Fitting a minibinder to an invasion associated locus B family protein

The starting design is a 75-residue minibinder with three helices, and it has no convincing resting place on its target, an invasion associated locus B family protein from Sphingomonadales. All the structures and binding effects here come from computation rather than measurement.

The target sequence: MKFAKAAAVLLAVSTTAQAQESNWGYFQDETETKGVRLLQAGVVAENGAQLILKCEEPGETKVIGVVVTDVNLTGARPRPPERPVFLRFDNGGPKEVRWFYYPNSVIATNTKRNPLIGPFITQLADAKTLEVRLEPEKGSPVQIQFNVTGAREAIGRVFENCKDKNPLR

The starting design: MIELEFDVNEPVESYEAYVEKYIEQLWEYYRANGKAATDKLIVNTLLRASDPPMYRRAMLALREAFKERVAREAA

Predicted structure:
């Protein structure tokens, strides 16, 4: 028993090694509501920008993608404008999507006409890098590069916590 | 067993003072726990620090000073 437990600990290092290779961090709400913890996953770029996967209320709202930046992108508005965001996964070609712009973030969420999350998650799952270009109302474009290695596991954990249907299933 | 925990509600007077306060503790955590654990601690703290922005910027300054320290010690 004692030797078997020691050997099992060494094999458990493989799981820890996988976490060591992933650039994804996790944040959980310290206070639980209805017995469900809120899990958010994210990566932080060299310039401090963040890519976050989360839901606002597990079981009630769907998973969204958020890119956070210190650069002001737009003024405060009653309705967030839909504006171009350019995404490049690994060495693929850049693709234009339209996300909602807030003063310091952009949000990918499904609408009736545009189910954005499925395609985003599918492309993110096995990517190593994600380049994002944001276009502020004023000033130069914002270029961000994320190391997204390990996204598949992060996606699975967030969708499970949010009780949302994972597009990768 | 070296523990390090950041309070994201801690008031920040200046980024330089914040870095001076934590750089040695973060370095010791790194030596004890390795690169992967330290990277996760920093990322997790930054994810928690989305508001207030002053704290997030202080943590980013600490991350940059830490990266410089690692590079210097590896030379």
């Amino acid at each position: 028993m004692k030797f078997a437990k020691a050997a099992a600990v060494l094999l458990a290092v493989s799981t820890t090694a996988q976490a060591q290779e992933s650039n994804w961090g996790y944040f959980q709400d310290e206070t639980e509501t209805k017995g469900v913890r809120l899990l958010q996953a994210g990566v932080v770029a060299e310039n401090g920008a963040q890519l976050i996967l989360k839901c606002e209320e597990p079981g009630e709202t769907k998973v969204i993608g958020v890119v956070v930046t210190d650069v002001n992108l737009t003024g405060a508005r009653p309705r967030p404008p839909e504006r171009p965001v350019f995404l490049r996964f690994d060495n693929g070609g850049p693709k234009e999507v339209r996300w909602f712009y807030y003063p310091n973030s952009v949000i990918a969420t499904n609408t009736k006409r545009n189910p954005l999350i499925g395609p985003f998650i599918t492309q993110l799952a096995d990517a190593k890098t994600l380049e994002v270009r944001l276009e502020p109302e004023k000033g130069s474009p914002v270029q961000i590069q994320f190391n997204v290695t390990g996204a598949r596991e992060a996606i699975g954990r967030v969708f499970e916590n949010c009780k949302d249907k994972n597009p990768l299933r | 067993m070296i523990e390090l925990e950041f309070d994201v509600n801690e008031p920040v007077e200046s980024y330089e003072a914040y870095v001076e306060k934590y750089i040695e503790q973060l370095w010791e955590y790194y030596r004890a726990n390795g690169k992967a654990a330290t990277d996760k601690l920093i990322v997790n703290t930054l994810l928690r620090a989305s508001d207030p922005p002053m704290y997030r910027r202080a943590m980013l300054a600490l991350r940059e000073a830490f990266k410089e320290r690692v590079a210097r010690e590896a030379a």

Every substitution is in the binder. Each mutant is built on the best design so far, called the parent sequence, and compared with it.

Do Val43 to Leu, Asn44 to Tyr and Leu60 to Ile bring about stronger binding than the parent sequence offers?

Prediction: No, binding weakens. Two neighbours on helix 2 grow larger, while a leucine on helix 3 changes its branching. Neither design sits reliably on the target, so no contact explains the loss, and the starting design stays.

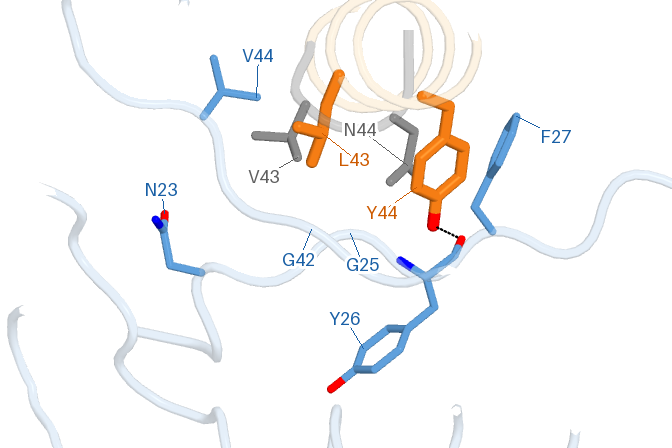
Val43 to Leu and Asn44 to Tyr, with old side chains in gray, new ones in orange, and target residues including Gly25, Tyr26 and Val44 in blue. Only one of the repeated predictions is pictured each time, with dashes for its possible hydrogen bonds; only those that persist from model to model count as bonds in the text.

How would binding shift if the binder took on Arg57 to His and Arg63 to Ser?

Prediction: It would likely weaken. Helix 3 gives up two long, positively charged side chains. Their reach or charge may matter, but the binder's placement remains too uncertain to tell.

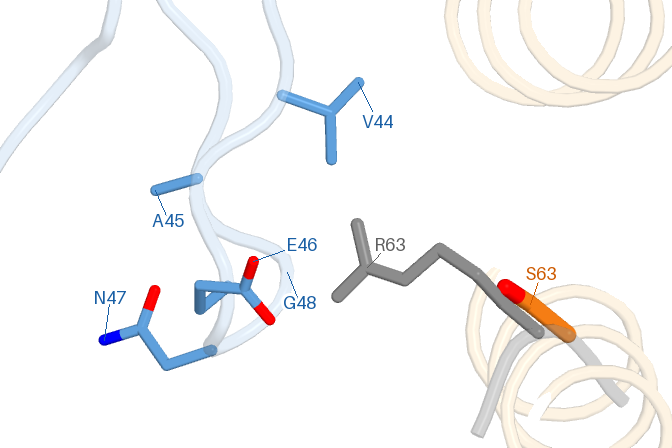
Arg63 to Ser, with target residues Val44 through Gly48.

Does the mutant with Leu47 to Phe and Arg48 to Met bind more tightly or more loosely?

Prediction: More loosely. Helix 2 gains an aromatic ring and trades a charge for a flexible, oily side chain. This extra hydrophobic surface does not give the binder a definite site.

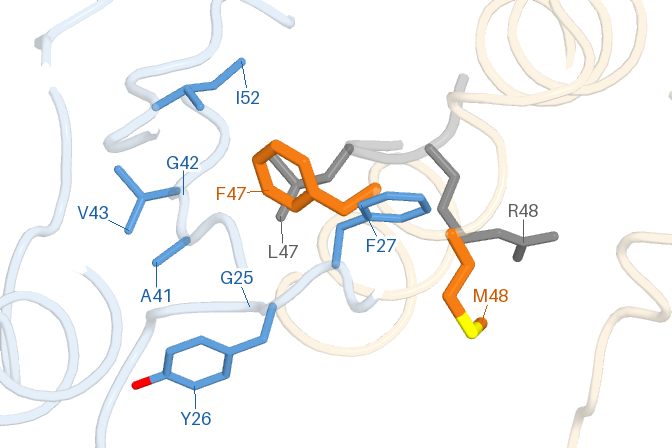
Leu47 to Phe and Arg48 to Met, near target Tyr26, Phe27 and Ile52.

Put plainly, do Lys40 to Met, Arg48 to Leu and Arg56 to Gly help or harm binding?

Prediction: They harm it. Three positive charges disappear, and glycine tends to destabilize a helix. Either could contribute, though there is no dependable interface to check them against.

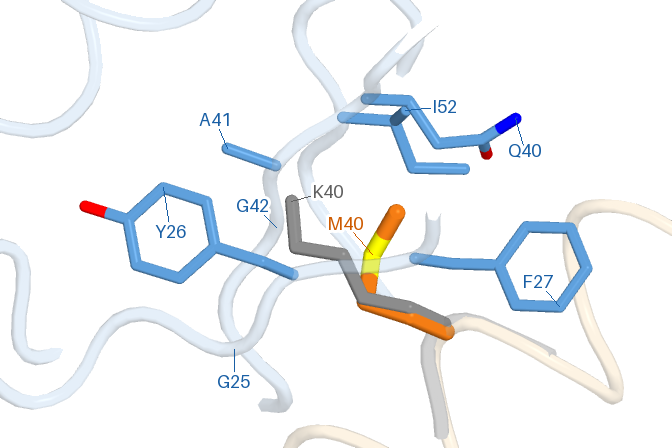
Lys40 to Met, with the old binder laid onto the new pose near target Tyr26, Phe27 and Gln40.

Does pairing Leu47 to Phe with Ala49 to Met favour binding or disfavour it?

Prediction: It disfavours it. Both helix 2 side chains get bulkier, and the docking stays unresolved. Phe47 has now appeared in two poorer mutants, but neither isolates its effect.

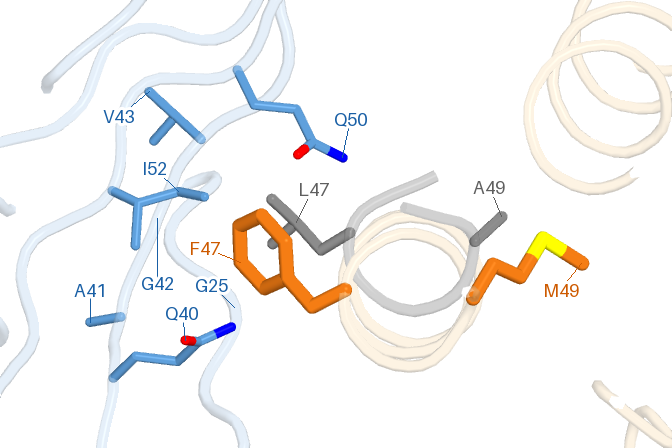
Leu47 to Phe and Ala49 to Met, near target Gly42, Gln50 and Ile52.

Is the mutant with Asn44 to Gln, Arg48 to Leu and Arg63 to Met worth synthesizing for tighter binding?

Prediction: No, it probably binds worse. An amide side chain lengthens and two arginines turn hydrophobic. Once again, swapping charge for oily surface produces no clear way of sitting on the target.

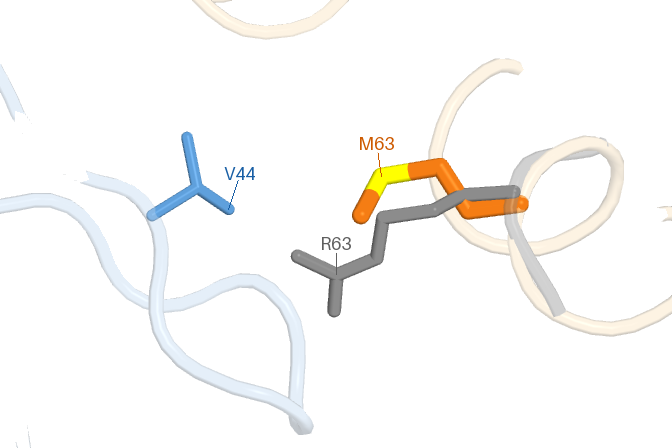
Arg63 to Met, with the old binder laid onto the new pose beside target Val44.

Does Leu47 to Ala, on its own, strengthen binding?

Prediction: No, binding weakens. Alanine suits a helix but lacks most of leucine's hydrophobic bulk. That suggests the bulk is useful, although neither model offers trustworthy contacts to confirm it.

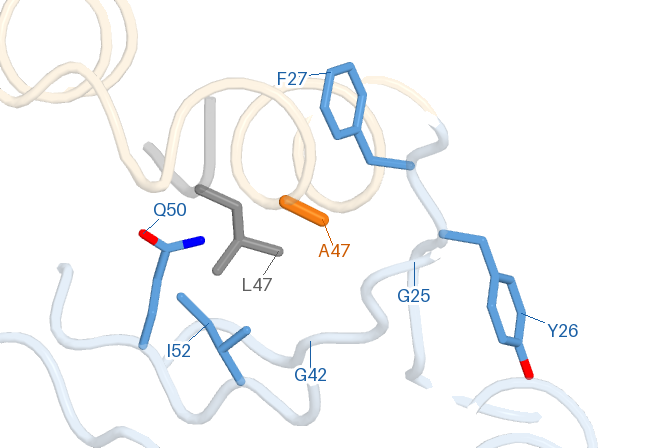
Leu47 to Ala, near target Tyr26, Phe27 and Ile52.

How would binding shift with Val43 to His?

Prediction: It would likely weaken. A compact hydrophobic side chain on helix 2 becomes a larger, more polar ring. The position may prefer valine's size and shape, but the binder still has no settled orientation. The starting design remains the parent sequence.

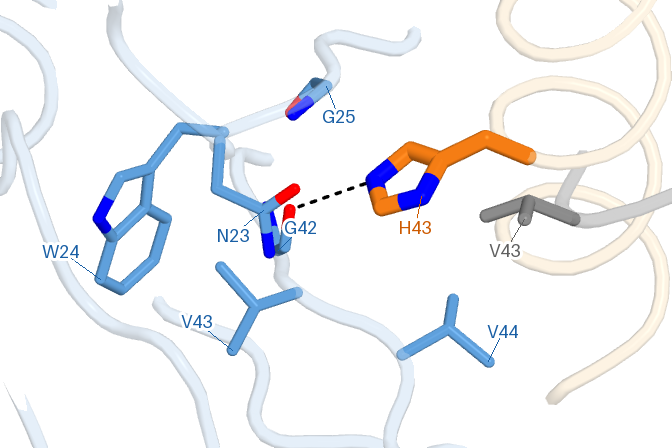
Binder Val43 to His, near target Gly25, Val43 and Val44.

With Asp51 to Glu, Pro53 to Arg and Met54 to Pro, does the binder hold the target more tightly or more loosely?

Prediction: More tightly. The binder now adopts a defined pose, in which its Arg57 forms a salt bridge with target Asp70 and its Leu60 rests against target Gly48.

None of the new residues touches the target consistently. They lie where the loop runs into helix 3, so moving the proline along by one position may reshape that junction, but the credit cannot be divided. All three substitutions enter the parent sequence.

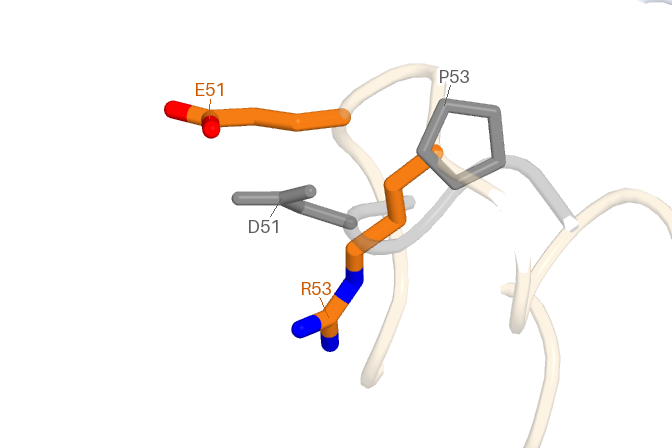
Pro53 to Arg and Asp51 to Glu, with no target residue close enough to draw.

Do Tyr29 to Phe and Met59 to Phe help or harm binding?

Prediction: They help. Neither position 29 on helix 1 nor position 59 on helix 3 keeps contact with the target, before or after, so the phenylalanines may act through the binder's own packing.

Elsewhere, binder Val43 now nestles against the target's Val43, the backbone of binder Leu46 hydrogen-bonds to target Gln50, and binder Lys67 bonds to the backbone of target Glu46. The binder loses its Arg57 salt bridge and its Leu60 packing. Both substitutions are carried forward.

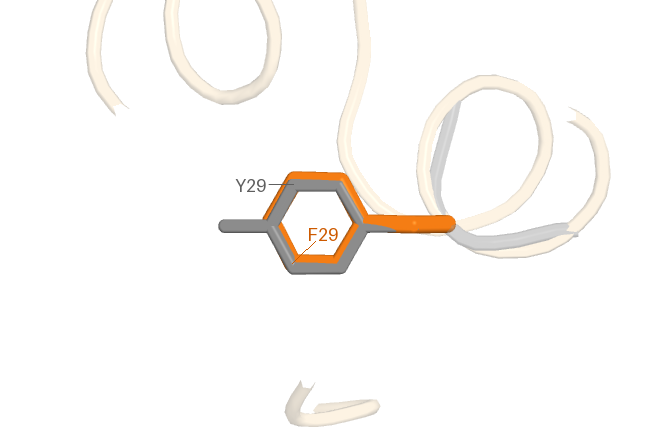
Tyr29 to Phe, with the old binder laid onto the new pose and no target residue near enough to show.

Do Lys40 to Gln, Asn44 to Val and Leu60 to His favour binding or disfavour it?

Prediction: They strongly disfavour it. In the parent sequence, Lys40 and Asn44 hydrogen-bond to the backbone of target Trp24 and Tyr26 respectively, while Leu60 only grazes target Gly48 and Asp70. The mutant loses its defined pose altogether. Valine's side chain cannot replace asparagine's hydrogen bond, which is one plausible cause, but any of the three substitutions could contribute.

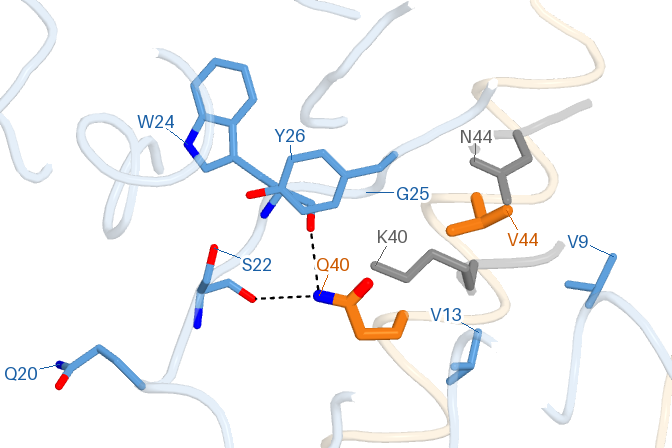
Lys40 to Gln and Asn44 to Val, near target Trp24, Gly25 and Tyr26.

If the goal is tighter binding, is the mutant with Asp39 to Glu and Lys67 to Glu worth making?

Prediction: No, it probably binds far worse. Position 39 on helix 2 has no lasting target contact in either form. Lys67 on helix 3, however, makes a salt bridge with target Glu46 and a hydrogen bond to its backbone, and Glu67 keeps neither. Putting an acid opposite an acid is the likelier culprit, though it is not tested alone. Binder Leu60 returns to target Gly48, while the Val43 residues of the two chains separate.

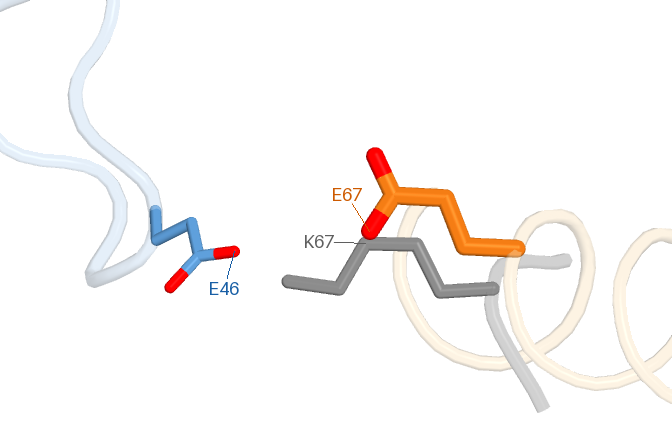
Lys67 to Glu, beside target Glu46.

Does Arg63 to Lys bring about stronger binding?

Prediction: No, binding weakens sharply. From helix 3, Arg63 lies against target Val44 and hydrogen-bonds to the backbone of target Ala45 and Glu46. Lysine merely brushes those last two. Binder Val43, Leu46 and Arg56 also lose their respective links to target Val43, Gln50 and Asp70. Since the charge is unchanged, the site seems to need arginine's reach and its flat guanidinium group, which can donate several hydrogen bonds at once.

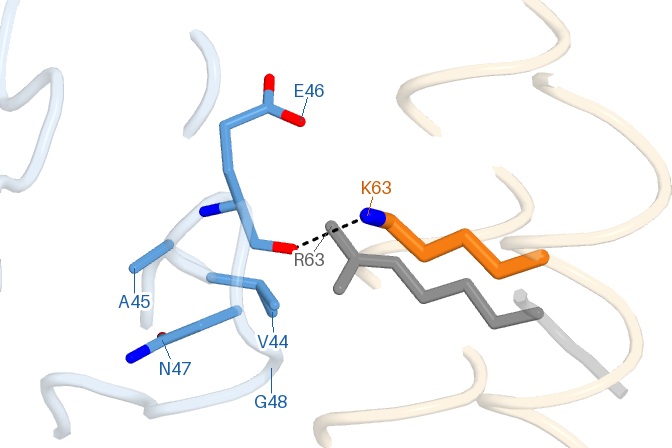
Arg63 to Lys, near target Val44, Ala45 and Glu46.

How would binding shift if the binder took on Leu47 to Phe alone?

Prediction: It would likely weaken a great deal. Leu47 sits across the target's strands, touching Gly25 through Phe27, Gln40 through Gly42, and Ile52, and its backbone hydrogen-bonds to target Gln40. With phenylalanine, the binder can no longer be placed reliably. The two glycines probably leave a shallow hollow that fits leucine, which a rigid ring would overfill and the earlier alanine would underfill.

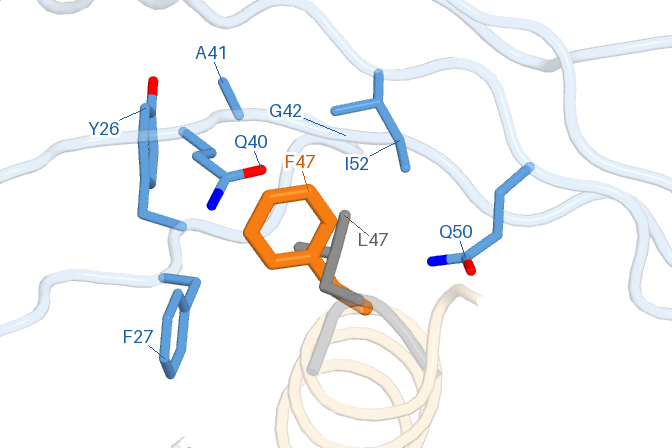
Leu47 to Phe, among target Phe27, Gln40, Gly42 and Ile52.

Does the mutant with Ile2 to Met and Asn44 to Asp bind more tightly or more loosely?

Prediction: Far more loosely. Position 2, in a loop at the start of the chain, makes no regular target contact either way. Asp44 keeps asparagine's hydrogen bond to the backbone of target Tyr26, so the contacts at the edited positions do not explain the drop.

Elsewhere, binder Lys40 lets go of target Trp24 and binder Val43 leaves target Val43, while binder Leu60 settles against target Gly48. The new negative charge may disturb nearby Lys40, but Met2 cannot be ruled out.

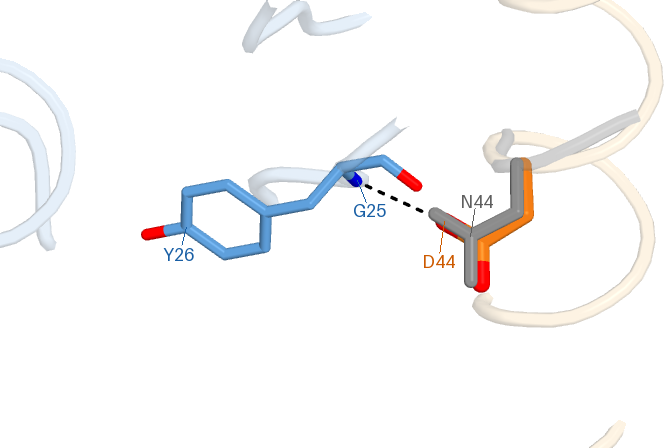
Asn44 to Asp, beside target Gly25 and Tyr26.

In plain terms, does Pro52 to Lys help or harm binding?

Prediction: It helps greatly. Pro52, in the loop before helix 3, leans on target Asn104, whereas Lys52 has no persistent target contact. The gains appear on either side of it. Binder Arg53 takes over the packing against Asn104, and binder Glu51 forms a salt bridge with target Lys54, despite also approaching the like-charged target Glu56. Removing proline's backbone constraint may free these neighbours to reach their partners. Lys52 joins the parent sequence.

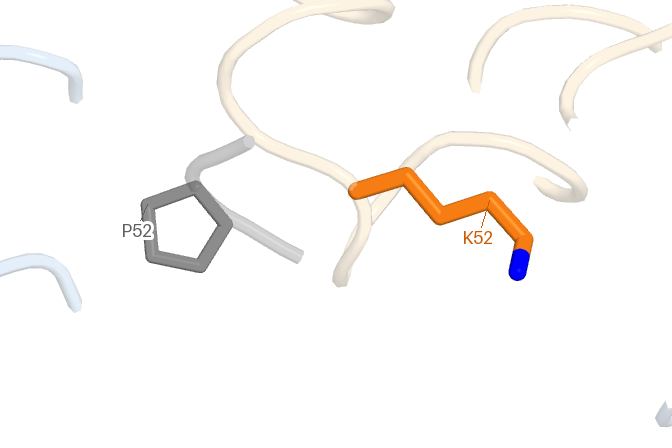
Pro52 to Lys, with the old binder laid onto the new pose and no target residue within drawing range.

Do Lys40 to Val and Val43 to Ile favour binding or disfavour it?

Prediction: They disfavour it. Val40 loses lysine's hydrogen bond to the backbone of target Trp24. Ile43 still meets target Gly25 and Val44 but no longer target Val43, and the binder shifts its position. The missing bond, the added bulk or both could be responsible, and neither substitution is kept.

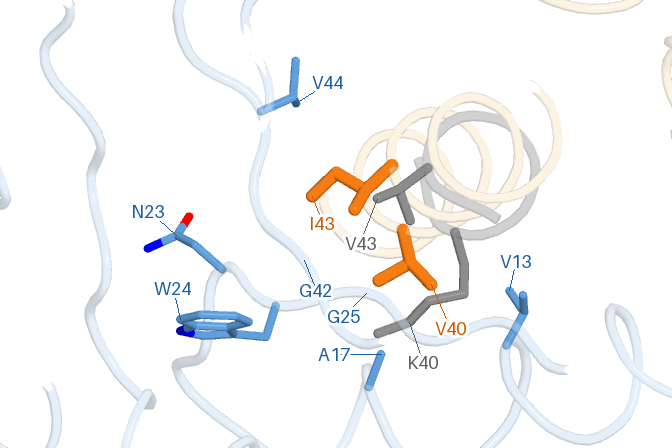
Val43 to Ile and Lys40 to Val, near target Trp24, Gly25 and Val44.

The best design overall carries Tyr29 to Phe, Asp51 to Glu, Pro52 to Lys, Pro53 to Arg, Met54 to Pro and Met59 to Phe. It is predicted to bind far better than the starting design, through a confidently modelled interface.

Its sequence: MIELEFDVNEPVESYEAYVEKYIEQLWEFYRANGKAATDKLIVNTLLRASEKRPYRRAFLALREAFKERVAREAA

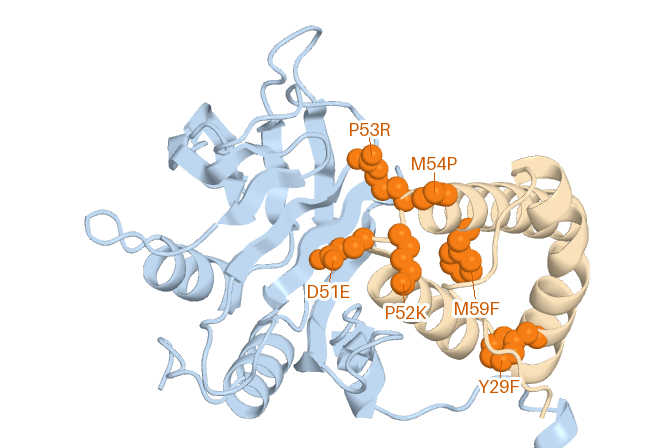
The whole final complex, with the target in pale blue, the binder in pale orange and the side chains that differ from the start as orange spheres.

So what does this target want from a binder? On helix 2, the predictions favour modestly sized hydrophobic side chains against the target's strands. Leu47 fills the patch around target Gly25 and Gly42, while binder Val43 and Leu46 meet target Val44, and Arg48 lies against target Phe27. Alongside them, Lys40 and Asn44 supply polar groups for the target backbone at Trp24 and Tyr26.

On helix 3, the predictions favour long, positive hydrogen-bond donors. Arg56 pairs with target Asp70 and bonds to target Gly48 and Gln50, Lys67 pairs with target Glu46, and position 63 calls for arginine to reach the target backbone. Leu60 adds packing at target Gly48. In the preceding loop, lysine is preferred to proline at position 52, with Glu51 facing target Lys54 and Arg53 facing target Asn104.

The same predictions argue against Ala or Phe at binder position 47, His at 43 and even Lys at 63. Less directly, because the evidence comes from combined substitutions, they discourage acids at 44 or 67, the loss of Lys40, and trading interface charges for oily surface.